Client: What is the target, and how does the starting antibody sit on it?

The target, a bacterial DUF4258 domain-containing protein: MKAPKLGRQELLNRVSLALTTGEYRILPHARQRCSERDVSLPDIEVVLEQGHHVPRRDRYDERLFNWSYCFEGQSVDGMPLRVIVAFEGWMLVVTVVRLGGGLEG

The starting Fv: VH: EVQLVESGGDLVKPGGSLKLSCAASRFDPNIVLASWVRQTPDKRLEWVATIDTVGGKIYYPDSVKGRFTISRDNAKNTLYLQMSSLRSEDTAMYYCARVARPYKFYWGQGTSVTVSS VL: DVVMTQTPLSLPVSLGDQASISCRSSQSLDNEDTSTLLHWYLQKPGQSPKVLMYKVSKRYSGVSDRFSGSGSGTDFTLKISRVEAEDLGVYFCSQAQQGPETFGAGTKLELK

Co-folded model of the target and the binder:
């Protein structure tokens, strides 16, 4: 039985609440991607705070039995990033993608 | 611009009860936390109740747990603090505070509670 | 509870001085997954407290770039590069990293 997809207002509020209370975690794969791509925690946070929701990239995640939600924006230094989040009580940062890959020196 | 106005502060005797209100001037669907914070006469600040307006989690510190209850009336844009078993150490200015996306912090101007014989 | 200790409790200054306020927590506020939820508030005379800095170093909207925050672990600092009259008041640090949320006792920034 699939969990329902969050509407835009509720999604944005849940993301903001998690960032305000610290109730989020970076999953191991996302942490590894951040290390490999030199993406910091402030970069993730600025994308979630100031970026935009990309609904067409939202996906039901069978491992989590819930929806994942795509946000895109720029890092602190202006690098375009995609941040995928899901919710399991807490907000989970599922993966991070550095857009325009290989241009980074 | 959202304005928060607290009311209901009064002089009460120890063991008494009081209900504080905090009215918001406008509805804001981006509010994610609502809180009561008090400032005692020595100017120290203490969070005394918080409600997460998304999932409904409520938090109290041990100093007021079991005596204070935070609640909301969304139709009236009003936050409440029901206080019971009041003690002299509850004497303070009580502020209503809210956090809204994206990181907007609002404080009211406070309502004064005095607990004395 | 996490105890927040501010120093100094009173900081007399002349306008144009640099000012530095310390806040220390009784236990580390570091977290591997999240920003440190350490915040600074300013209470001007006759007013309610208002947020000044959040998450250690982020300036709240409308706050002058004369203010900067730094620190990690147990040690945090708020700096003012050039004090102006509108900066006078009481500065509080707070932590929301570990429940319950707690505040420092305040630092009064006042004219000599």
């Amino acid at each position: 039985m699939k969990a329902p997809k969050l509407g835009r207002q509720e999604l944005l509020n849940r993301v903001s609440l998690a960032l305000t209370t610290g109730e989020y975690r970076i999953l191991p794969h996302a942490r590894q991607r951040c290390s490999e791509r030199d993406v910091s925690l402030p970069d993730i946070e600025v994308v979630l705070e100031q970026g935009h929701h990309v609904p067409r990239r939202d996906r039901y995640d069978e491992r989590l039995f819930n929806w994942s939600y795509c946000f895109e924006g720029q890092s602190v230094d202006g690098m375009p990033l995609r941040v995928i989040v899901a919710f399991e009580g807490w907000m989970l940062v599922v993966t991070v993608v550095r857009l325009g890959g290989g241009l980074e020196g | 611009e959202v304005q928060l106005v607290e009311s209901g502060g009064d002089l009460v005797k120890p063991g008494g009860s009081l209900k504080l209100s905090c009215a918001a001037s406008r509805f804001d669907p981006n509010i994610v936390l609502a809180s009561w914070v008090r400032q005692t006469p020595d100017k120290r600040l203490e969070w005394v109740a918080t409600i997460d307006t998304v999932g409904g989690k409520i938090y109290y510190p041990d100093s007021v747990k079991g005596r204070f209850t935070i609640s909301r009336d969304n139709a009236k844009n009003t936050l409440y603090l029901q206080m019971s078993s009041l003690r002299s150490e509850d004497t303070a200015m009580y502020y209503c505070a809210r956090v809204a996306r994206p990181y907007k912090f609002y404080w009211g101007q406070g309502t004064s509670v005095t607990v004395s014989s | 509870d996490v105890v927040m200790t501010q120093t100094p409790l009173s900081l007399p200054v002349s306008l144009g001085d640099q000012a530095s306020i310390s806040c220390r927590s009784s236990q580390s506020l570091d977290n591997e997954d999240t920003s440190t939820l350490l915040h600074w508030y300013l209470q001007k005379p006759g007013q309610s407290p208002k947020v000044l800095m959040y998450k250690v170093s982020k300036r709240y909207s409308g706050v002058s770039d004369r203010f900067s925050g730094s620190g990690s672990g147990t040690d945090f600092t708020l700096k003012i590069s050039r004090v102006e009259a509108e900066d006078l008041g009481v500065y509080f640090c707070s932590q929301a990293q570990q429940g319950p949320e707690t505040f420092g006792a305040g630092t009064k920034l006042e004219l000599k």

Consultant: All structures and effects here come from a prediction model and may not reflect real binding. Numbering is sequential along each chain. I mark antibody residues heavy or light; the others are the target's.

The heavy loops follow a target helix from Gln9 to Thr20, with heavy Val32, Leu33, Asp52 and Val54 gathered around Leu17. Light CDR-L1 reaches Arg25, Arg31 and Glu45, while lysines in CDR-L2 pair with Glu45 and Glu49. This design is the first template, the best so far against which a variant is compared.

Client: Is heavy L33N harmful or helpful to the complex?

Consultant: Very harmful, the model predicts. Heavy Leu33, in CDR-H1, packs against Leu17, and with asparagine the antibody has no reliable placement. A polar amide is probably a poor partner for that hydrophobic side chain.

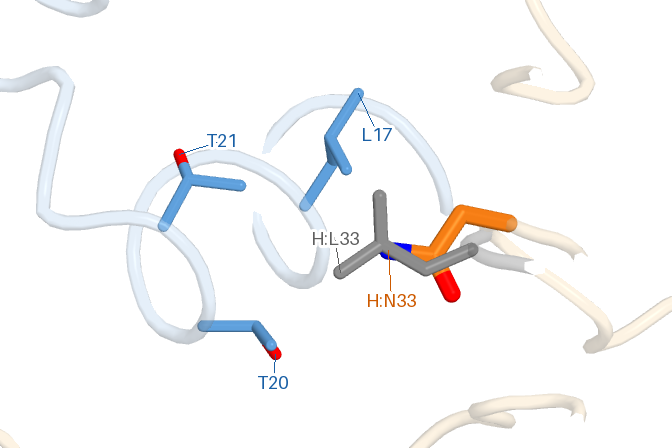
Heavy L33N near target Leu17, Thr20 and Thr21, with the old side chain gray, the new one orange and target residues blue. In every panel, a dashed line is a polar contact in that particular model; a bond that most other predictions lack is treated as absent in the text.

Client: Is binding lost with light E32D + L37W?

Consultant: Yes, predicted binding declines steeply. In CDR-L1, light Glu32 hydrogen-bonds to Arg31 through its backbone and light Leu37 rests on Thr21. The variant finds no dependable pose. Tryptophan may be too bulky there, but I cannot separate the substitutions.

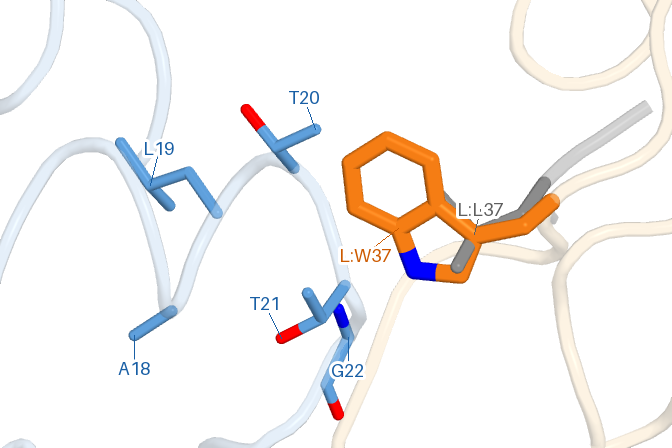
Light L37W beside target residues Ala18 through Gly22.

Client: Does heavy K57L + light D33F make a better or a worse binder?

Consultant: A far worse one, in the prediction. Heavy Lys57 in CDR-H2 has no stable contact, whereas light Asp33 forms salt bridges with Arg25 and Arg31. Phenylalanine cannot make these, and the model no longer settles on a complex, though either substitution could be responsible.

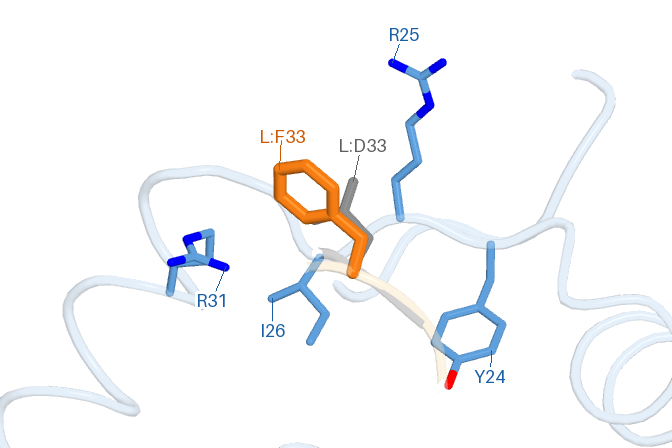
Light D33F with target Tyr24, Arg25, Ile26 and Arg31.

Client: What happens to binding with light S35H?

Consultant: It is expected to get much weaker. Light Ser35, in CDR-L1, hydrogen-bonds to Glu45 through both backbone and side chain. With histidine the pose becomes uncertain, perhaps because a rigid ring fits this spot badly.

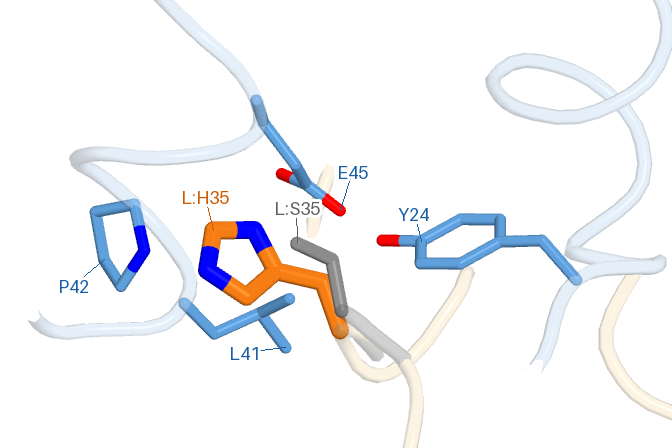
Light S35H near target Tyr24, Leu41, Pro42 and Glu45.

Client: Does heavy G55E improve binding?

Consultant: Yes, the model predicts so. Heavy Gly55 in CDR-H2 makes no lasting contact, but glutamate lies against Arg14 and forms a salt bridge with it. Pairing with that positive charge on the helix likely explains the gain. This variant becomes the template.

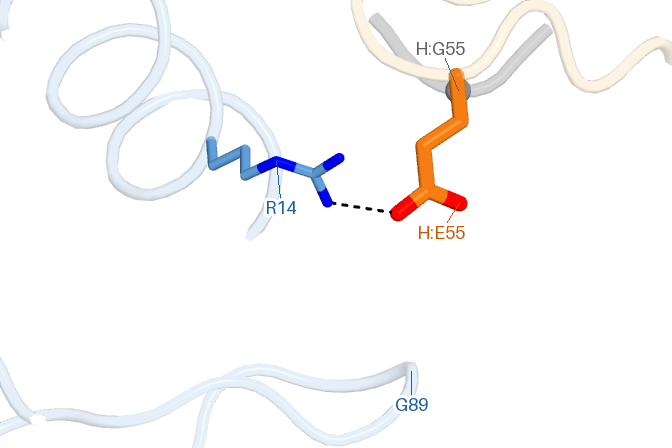
Heavy G55E with target Arg14 and Gly89.

Client: Is light D33V harmful or helpful?

Consultant: Harmful, by prediction. Light Asp33 has a salt bridge to Arg31 and a hydrogen bond to the Ile26 backbone; valine only packs against Tyr24 and Arg25. Light Glu32 also lets go of Arg31, and heavy Tyr103 replaces heavy Val99 against Thr20. A branched hydrophobic residue may suit this polar patch poorly.

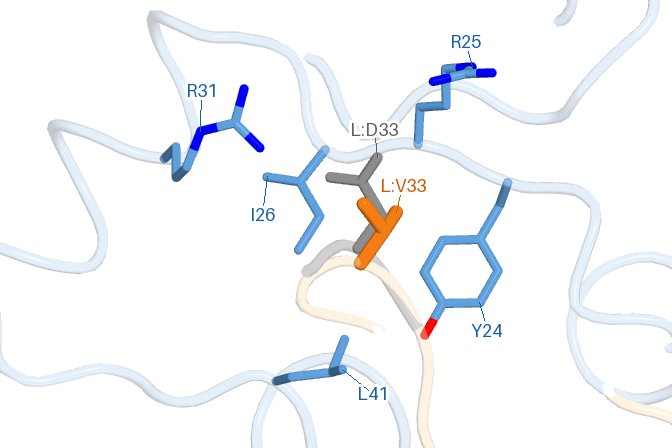
Light D33V among target Tyr24, Arg25, Ile26, Arg31 and Leu41.

Client: Is binding lost with light S35R?

Consultant: No, it is predicted to be preserved. Arginine trades the serine's hydrogen bonds to Glu45 for a salt bridge, and stretches over Leu41 and Pro42. Unlike histidine, its flexible chain seems to find room, though the template has also changed since then. With no clear gain, serine stays.

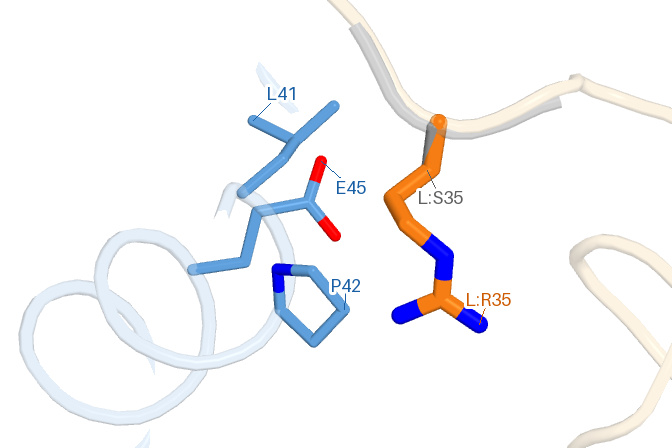
Light S35R beside target Leu41, Pro42 and Glu45.

Client: Is the binder better or worse with heavy L33Y + light S35K?

Consultant: Much worse, as modelled. In the template, heavy Leu33 touches Leu17 and Thr21, and light Ser35 bonds to Glu45; the variant has no trustworthy pose. Since light position 35 accepts arginine, I suspect the tyrosine crowds the helix, but neither substitution is isolated.

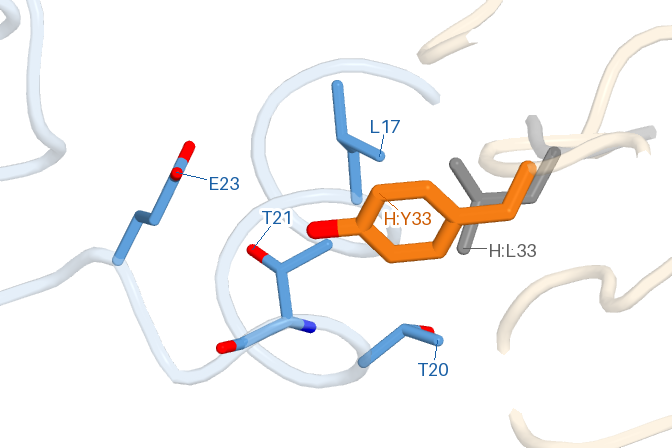
Heavy L33Y, laid onto the earlier design's pose, with target Leu17, Thr20, Thr21 and Glu23.

Client: What happens with heavy P102L + Y103W?

Consultant: Predicted binding improves. In CDR-H3, heavy Pro102 only grazes Glu49, while leucine packs against it. Heavy Tyr103 lies against Leu19 and Glu49 and hydrogen-bonds to the Leu19 backbone; tryptophan covers Leu19 and Thr20 and bonds to Glu49 instead. Light Lys55 also swaps its bond to the Leu19 backbone for a salt bridge with Glu49. Fuller packing may be the reason, but the credit belongs to the pair, and both enter the template.

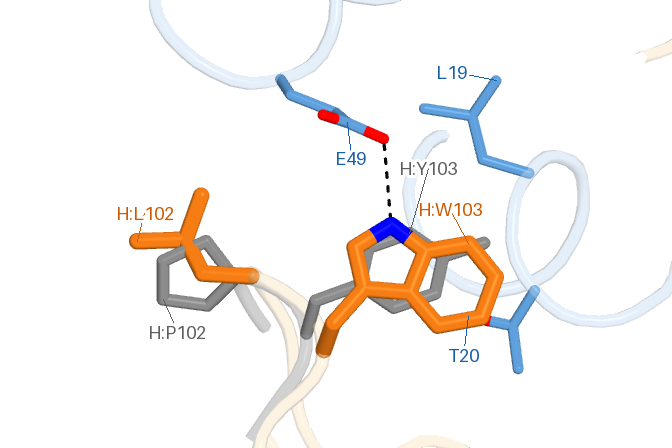
Heavy Y103W and P102L with target Leu19, Thr20 and Glu49.

Client: Does heavy D52E improve binding?

Consultant: No, it comes out roughly neutral in the model. Glutamate keeps this CDR-H2 position against Leu17 but brings its negative charge close to Glu23. Heavy Val32 gains contact with Ser16, which may offset the repulsion. Aspartate stays.

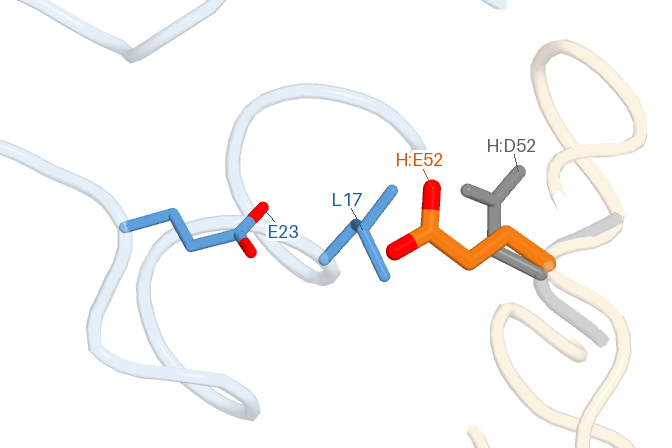
Heavy D52E near target Leu17 and Glu23.

Client: Is light P100R harmful or helpful?

Consultant: Helpful, according to the prediction. Neither proline nor arginine at this CDR-L3 position stays in touch with the target, so direct contacts do not explain it. However, light Gln98 gains a backbone-to-backbone hydrogen bond with Thr21 and packs against Glu23, and light Ser35 gains a backbone hydrogen bond with Tyr24. Removing the proline may let the loop settle differently. The arginine is carried forward.

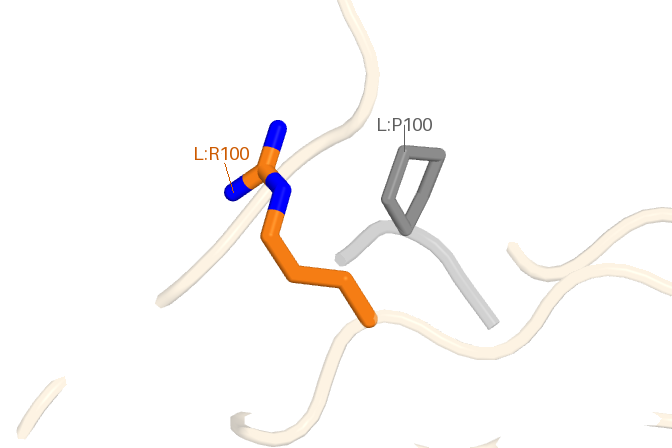
Light P100R, with no target residue close enough to be drawn.

Client: Is binding lost with heavy W103F + light A96L?

Consultant: No, it is expected to hold. Phenylalanine keeps Thr20 but gives up the tryptophan's contact with Leu19 and its hydrogen bond to Glu49. In CDR-L3, light Ala96 just brushes Thr20 and Thr21, whereas leucine packs against Thr21. A loss and a gain may cancel, or both may be small. Neither substitution is kept.

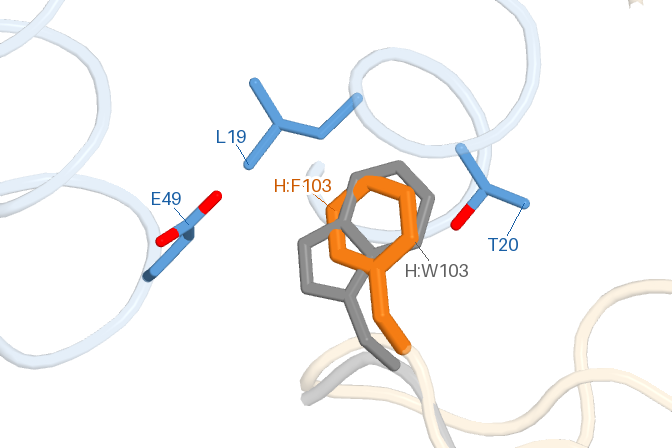
Heavy W103F with target Leu19, Thr20 and Glu49.

Client: Does heavy V32L give a better or a worse binder?

Consultant: Neither; predicted binding stays comparable. Both side chains lie against Asn13, Ser16 and Leu17, so the extra carbon in CDR-H1 reaches no new partner. Heavy Arg101 adds contact with Asn13 and a hydrogen bond to Ser16, without clear benefit. Valine remains.

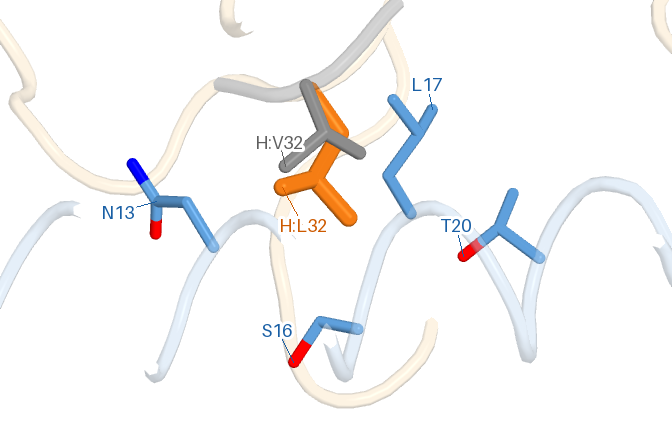
Heavy V32L against target Asn13, Ser16, Leu17 and Thr20.

Client: What happens if we go with light T34F?

Consultant: Very little, the model suggests. The ring packs against Gly22 and Tyr24, just as threonine does in CDR-L1. Heavy Tyr59 gains a hydrogen bond to Glu23, light Asp33 exchanges packing against Ile26 for a bond to its backbone, and light Ser35 loses its bond to Tyr24. These shifts seem to balance, and the template is unchanged.

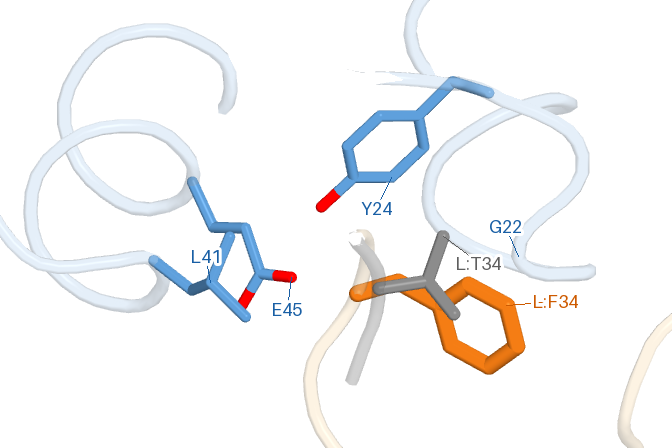
Light T34F near target Gly22, Tyr24, Leu41 and Glu45.

Client: Does light S35M improve binding?

Consultant: No, the predicted effect is about neutral. Methionine retains the backbone bond to Tyr24 and replaces the hydrogen bonds to Glu45 with packing against Leu41, Pro42 and Glu45. As with arginine, a flexible chain apparently fits, and it need not be charged. Serine is retained.

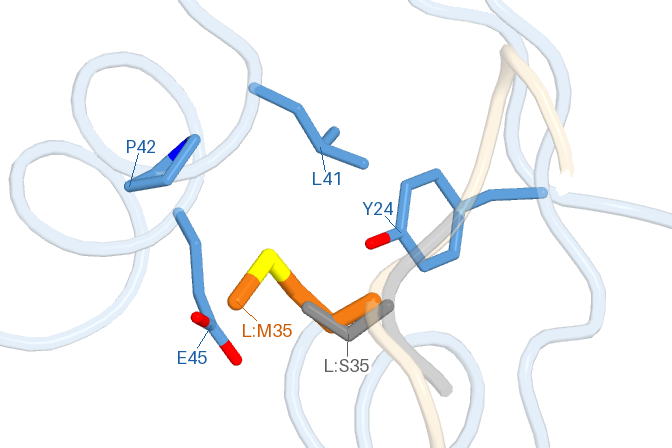
Light S35M with target Tyr24, Leu41, Pro42 and Glu45.

Client: Is light D33R harmful or helpful?

Consultant: Neither; it is computed to be roughly neutral. Light Asp33 packs against Arg25 and Ile26 and pairs with Arg31, whereas arginine holds no consistent contact, and light Ser35 loses its bond to Tyr24. The contacts do not explain this tolerance. The salt bridge appears dispensable in this template, so the earlier cost of valine may reflect its shape or that earlier background. Aspartate stays.

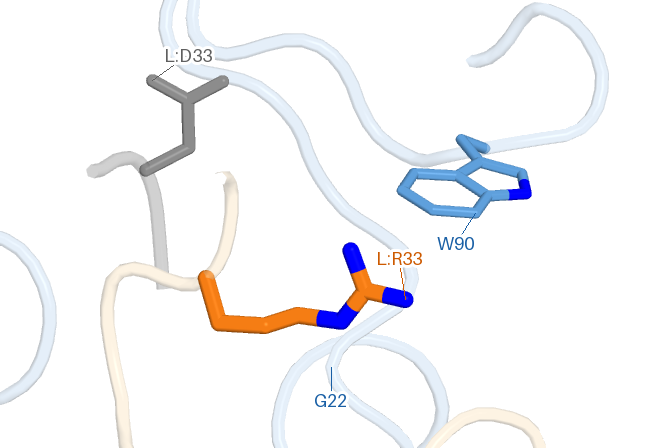
Light D33R, with the old binder laid onto the new pose and target Gly22 and Trp90 drawn.

Client: Which design is best overall?

Consultant: The one with heavy G55E + P102L + Y103W and light P100R. It is predicted to bind far better than the starting design, with a confidently modelled interface.

Its sequence: VH: EVQLVESGGDLVKPGGSLKLSCAASRFDPNIVLASWVRQTPDKRLEWVATIDTVEGKIYYPDSVKGRFTISRDNAKNTLYLQMSSLRSEDTAMYYCARVARLWKFYWGQGTSVTVSS VL: DVVMTQTPLSLPVSLGDQASISCRSSQSLDNEDTSTLLHWYLQKPGQSPKVLMYKVSKRYSGVSDRFSGSGSGTDFTLKISRVEAEDLGVYFCSQAQQGRETFGAGTKLELK

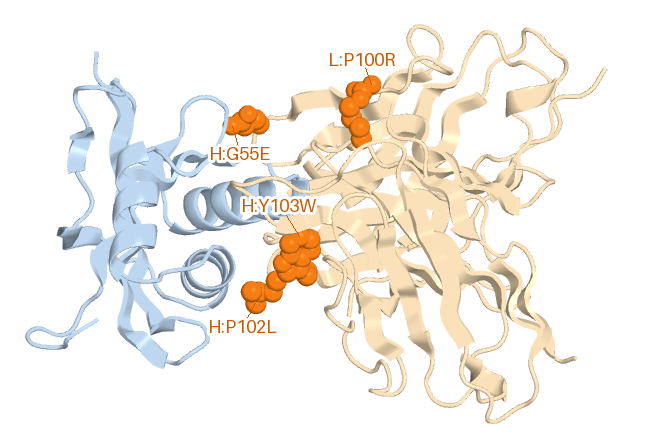
The whole final complex, with the target pale blue, the binder pale orange and side chains that differ from the start as orange spheres.

Client: What does this target want from a binder?

Consultant: The predictions favor hydrophobic cover over Leu17 to Thr21, with polar partners around it. That means leucine at heavy 33, valine or leucine at heavy 32, and leucine with tryptophan at heavy 102 and 103, where the binder meets Leu19, Thr20 and Glu49. They also favor glutamate at heavy 55 facing Arg14, and arginine over proline at light 100, apparently for an indirect reason.

Light Asp33 pairs with Arg31, and light Lys55 with Glu45 and Glu49, although the former can give way to arginine. Light 35 accepts serine, arginine or methionine, and light 34 threonine or phenylalanine.

The predictions argue against asparagine at heavy 33, valine at light 33 and histidine at light 35. Aromatic rings at heavy 33, light 33 and light 37 are also suspect, though each appears only alongside another substitution.